Side-chain choices in a minibinder against a DUF86 domain-containing protein

A phenylalanine ring sits on a helical stretch of the target, a DUF86 domain-containing protein, with a tryptophan and an arginine close by. All structures and outcomes here are model predictions, untested by experiment.

Target sequence: MSRSTPELLSEALVHLELASSYAGVDDLDQLVIDAICMRLSAGIEVLARLDPNARSRLFGGNWQFMWGMRNRIAHGYLMVDSDIVQQTIETDLPDIVRAVKRELSGV

Starting binder, 69 residues: MSKLKKIVKEYLEDKSLEVAFDILLAMYRGKSPKGKEILKEMGLEDVPEEEAKEVAVELAKEYLERVDQ

Mutations always refer to the binder, and each variant is built on the best design so far.

Does Y28→F, in helix 2, leave the target bound more firmly than the starting design does?

Prediction: No, about as firmly. The ring loses its hydroxyl, but neither design can be placed reliably on the target, so there are no contacts to compare. Y28 stays.

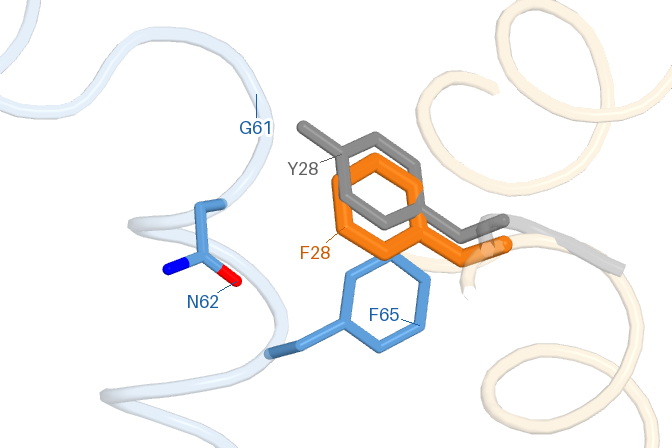
Y28→F near target G61, N62 and F65, with the old side chain gray, the new one orange and target residues blue. The close-ups each come from a single predicted structure, whose polar contacts are dashed; only those that persist from model to model count as bonds in the text.

Does the Y28→R variant bind more tightly or more loosely than the starting design?

Prediction: More loosely. A flexible, positive side chain replaces the aromatic ring. The binding geometry remains uncertain, leaving the loss unexplained.

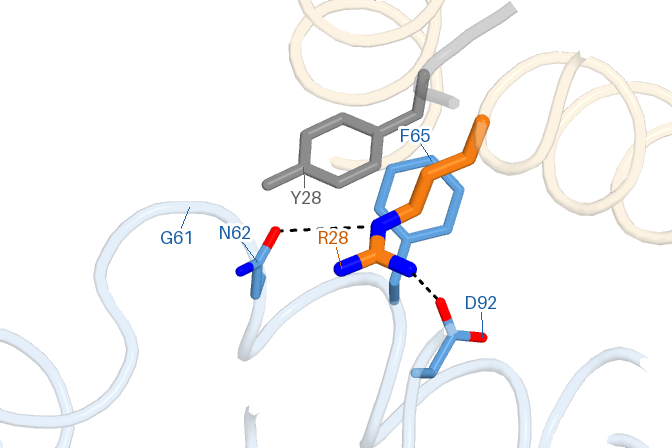
Y28→R near target G61, N62, F65 and D92.

After L24→R, also in helix 2, does the binder attach better than before?

Prediction: No, less well. Charge may be unwelcome in place of this hydrophobic side chain, though without a dependable model of the complex that is a guess. L24 stays.

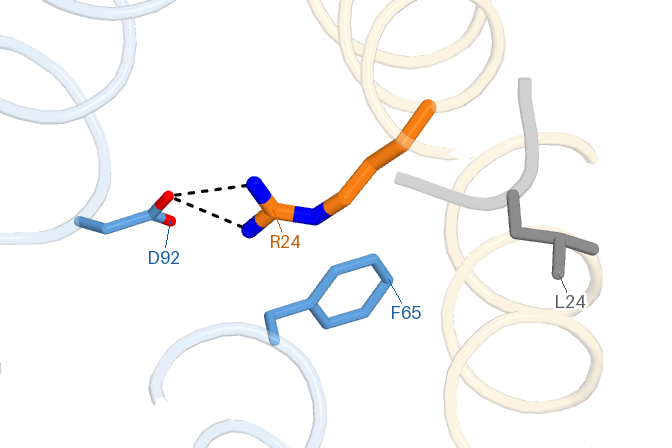
L24→R near target F65 and D92.

Does E18→D + A20→Q, in helix 2, weaken or strengthen the association?

Prediction: It strengthens it greatly, and both mutations are carried forward. The binder now takes a well-defined position, with D18 lying against target R72 and forming a salt bridge to it. Binder Q20 makes no lasting contact. The aspartate looks the likelier contributor, but this pair cannot separate the two effects.

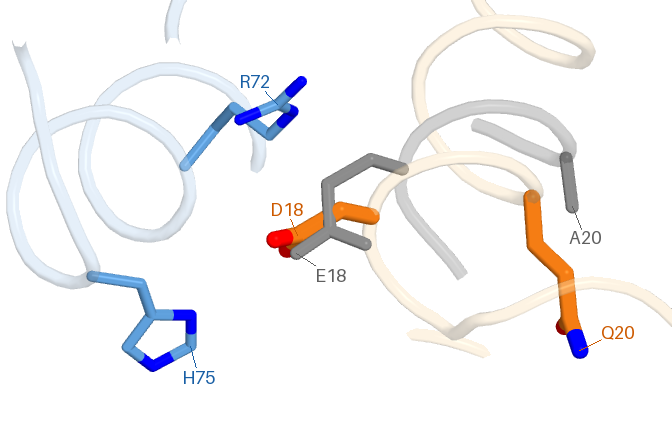
E18→D + A20→Q with target R72 and H75.

Is the effect of L64→N, in helix 4, on affinity positive, negative or null?

Prediction: Strongly positive, and N64 is kept. Leucine rests against target Q64 and W67. Asparagine retains the W67 contact and hydrogen-bonds to the target's Q64 and G68 backbone and its Q64 and N71 side chains. A compact amide, both donor and acceptor, seems to suit this polar patch. Binder A60, Y63 and V67 also gain contacts with target Q64, G68 and N71, respectively.

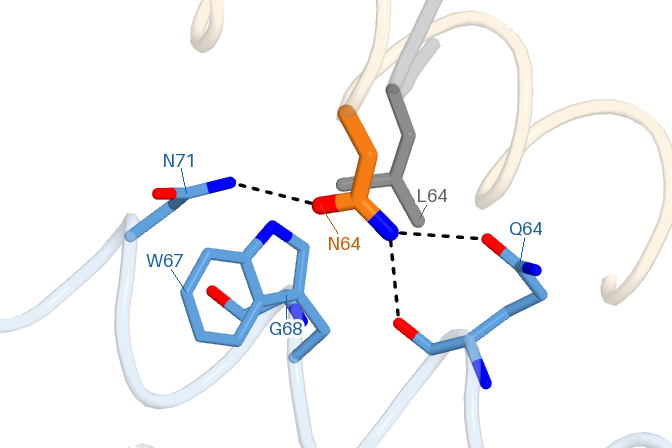
L64→N with target Q64, W67, G68 and N71.

Does F21→V, in helix 2, hold the target more firmly than the best design so far?

Prediction: No, far less firmly. Phenylalanine spans target F65, G68, M69 and R72, whereas valine reaches only R72, probably leaving a largely nonpolar surface uncovered. Despite new contacts elsewhere, binder D18 and D22 lose packing against target R72 and I84, and binder R29 loses its hydrogen bond to target Q87.

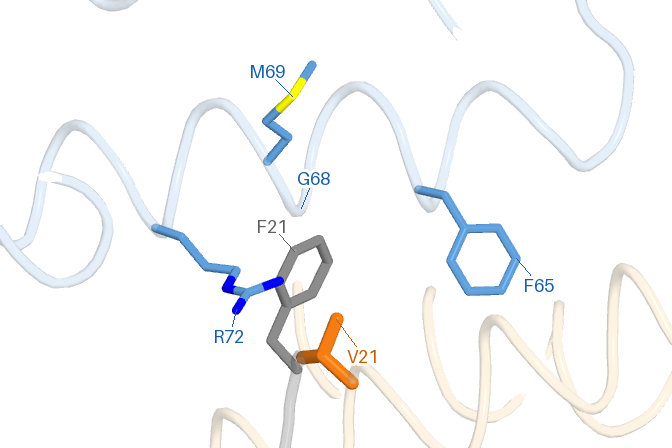
F21→V with target F65, G68, M69 and R72.

Does the F21→D variant bind more tightly or more loosely than the best design so far?

Prediction: More loosely. Aspartate trades the ring's broad packing for a salt bridge with target R72. That pairing may explain why it costs less than valine, but F21 stays.

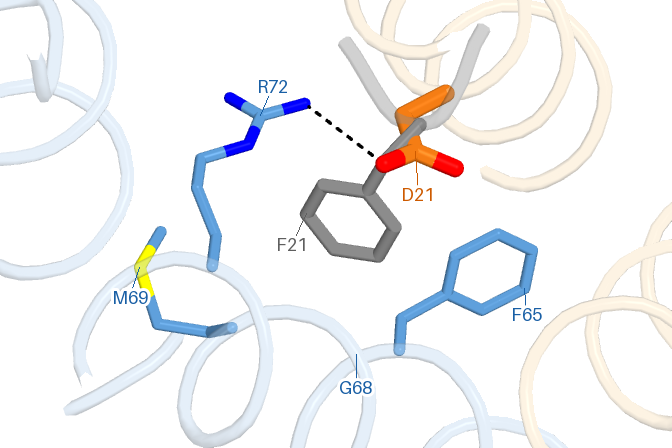
F21→D with target F65, G68, M69 and R72.

After A60→S, in helix 4, does the binder attach better?

Prediction: No, much less well. Alanine fits against target Q64 and F65. Serine still touches F65 and adds a hydrogen bond to the Q64 backbone, but burying a hydroxyl in this close fit may cost more than the bond repays.

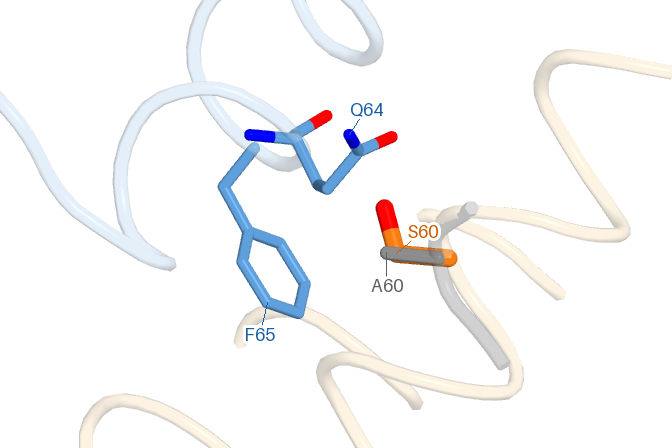
A60→S with target Q64 and F65.

Does V19→E, in helix 2, weaken or strengthen the association?

Prediction: It strengthens it, and E19 is carried forward. Valine has no persistent target contact, and glutamate only grazes target L78. The benefit may be indirect: neighboring binder D18 now meets the target's loop, touching G76 and hydrogen-bonding to the backbone of Y77 and L78.

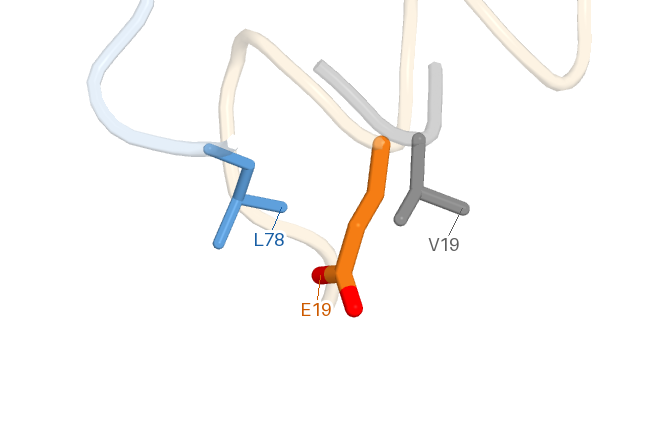
V19→E with target L78.

Is the effect of D68→V, at the end of helix 4, positive, negative or null for affinity?

Prediction: Negative. Aspartate hydrogen-bonds to target W67 and N71, while the nonpolar valine merely brushes them. Those missing bonds probably contribute, as may binder D18 losing its hold on target L78.

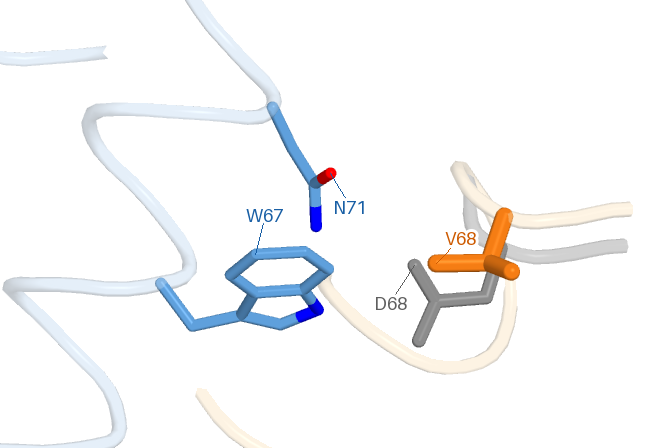
D68→V with target W67 and N71.

Does D18→E leave the target bound more firmly than the best design so far does?

Prediction: No, less firmly. Glutamate still lies against target R72 but loses the salt bridge and the loop contacts with G76, Y77 and L78. A new hydrogen bond from the binder's V67 backbone to target H75 does not compensate. Since the charge is unchanged, aspartate's shorter reach appears to be what matters.

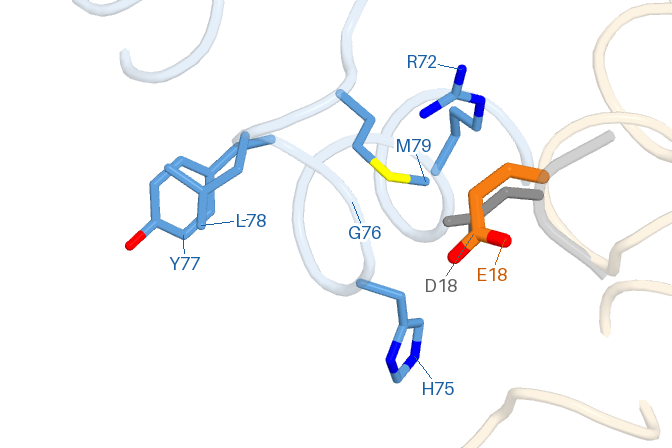
D18→E with target R72, H75, G76, Y77, L78 and M79.

Does V67→K, in helix 4, make binding tighter or looser?

Prediction: Looser. Both side chains lean on target N71 and H75, so local contacts do not explain the drop. It may reflect a change elsewhere, as binder D18 loses its contact with target G76 and its backbone bonds to Y77 and L78.

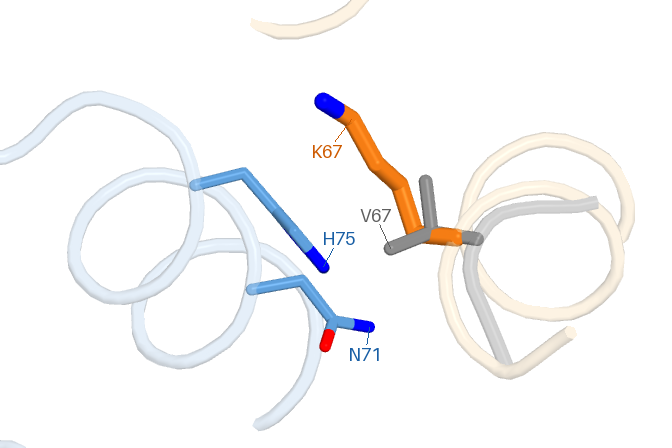
V67→K with target N71 and H75.

After V67→G, does the binder attach better than the best design so far?

Prediction: No, far less well. Glycine scarcely reaches target N71 and H75, which valine covers, and it may also loosen the end of the helix. Lysine's milder penalty fits a need for some bulk here.

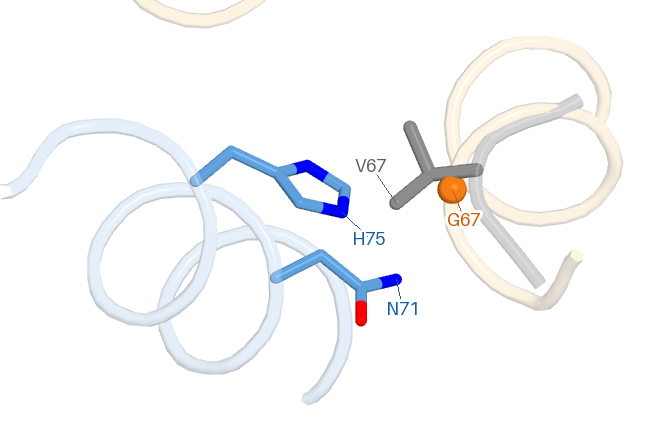
V67→G with target N71 and H75.

Does N64→R weaken or strengthen the association?

Prediction: It weakens it greatly, and the binder no longer has a reliable placement. Arginine is probably too long for the spot where asparagine rests on target W67 and bonds to Q64, G68 and N71. Polarity alone seems insufficient.

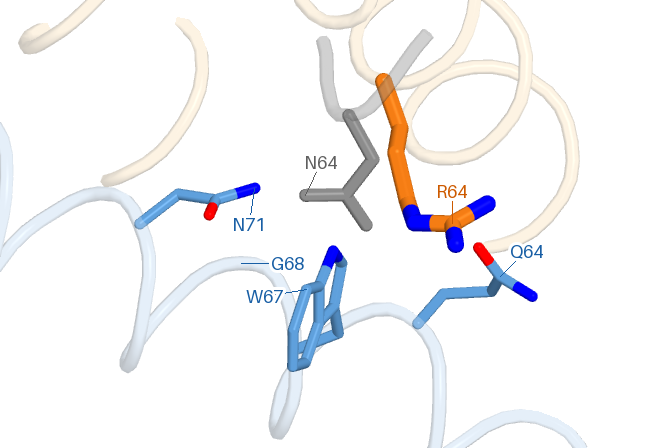
N64→R with target Q64, W67, G68 and N71.

Is the effect of A56→M + K61→S, in helix 4, on affinity positive, negative or null?

Prediction: Essentially null, so neither is kept. Methionine touches target F65 as alanine does, and serine touches target Q64 as lysine does. Both positions may be tolerant, although opposing effects could cancel.

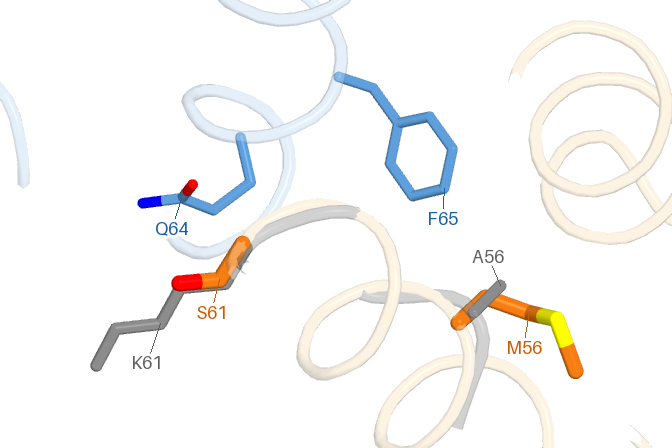
A56→M + K61→S with target Q64 and F65.

Does D18→E + Y28→F hold the target more firmly than the best design so far?

Prediction: No, less firmly. Either ring at binder position 28 contacts target N62 and F65, while glutamate again gives up the salt bridge to target R72 and the loop contacts. Binder A60 and Y63 also lose touch with target Q64 and G68. The single mutations point to D18→E as the likely cause, although Y28→F alone was assessed only in the starting design.

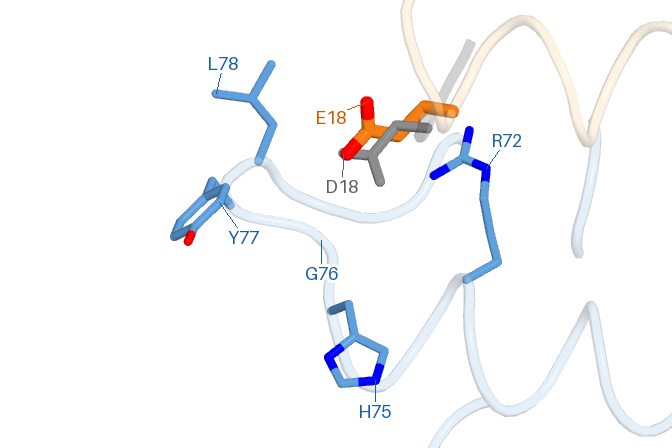
D18→E with target R72, H75, G76, Y77 and L78.

The best design overall carries E18→D + V19→E + A20→Q + L64→N. Its interface is modelled with confidence, and it is predicted to bind far better than the start.

Final sequence: MSKLKKIVKEYLEDKSLDEQFDILLAMYRGKSPKGKEILKEMGLEDVPEEEAKEVAVELAKEYNERVDQ

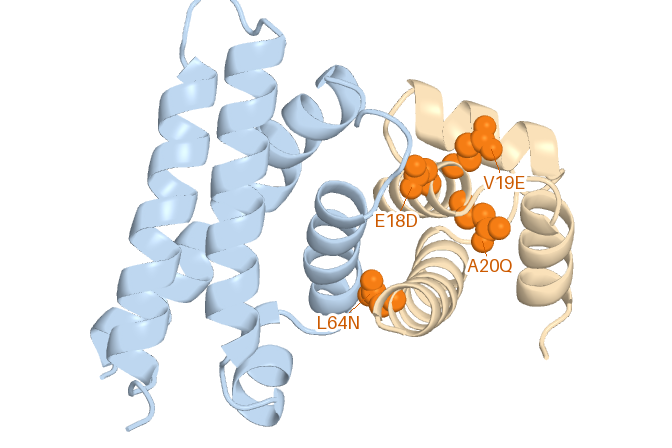
The final complex, with the target pale blue, the binder pale orange and side chains that differ from the start as orange spheres.

The predictions favor a binder whose helices 2 and 4 surround target F65 with nonpolar groups. Binder F21, L24, L25, Y28, A56, V57 and A60 all touch that ring. Among the residues tried, position 21 does best with a large aromatic, position 60 with a small nonpolar side chain, and position 28 with tyrosine or phenylalanine. Farther along, valine at 67 suits target N71 and H75.

Around this core, the models favor short polar side chains: aspartate at 18 for target R72 and the loop backbone, asparagine at 64 for target Q64, G68 and N71, and aspartate at 68 for target W67 and N71. Glutamate at 19 appears to help indirectly. Binder D22 and R29, never varied, add salt bridges to target R72 and D92, respectively.

The predictions argue against shrinking binder positions 21 or 67, lengthening the acid at 18, adding a hydroxyl at 60, or using leucine at 64 or valine at 68. They also disfavor long, positively charged side chains at 24, 28, 64 and 67.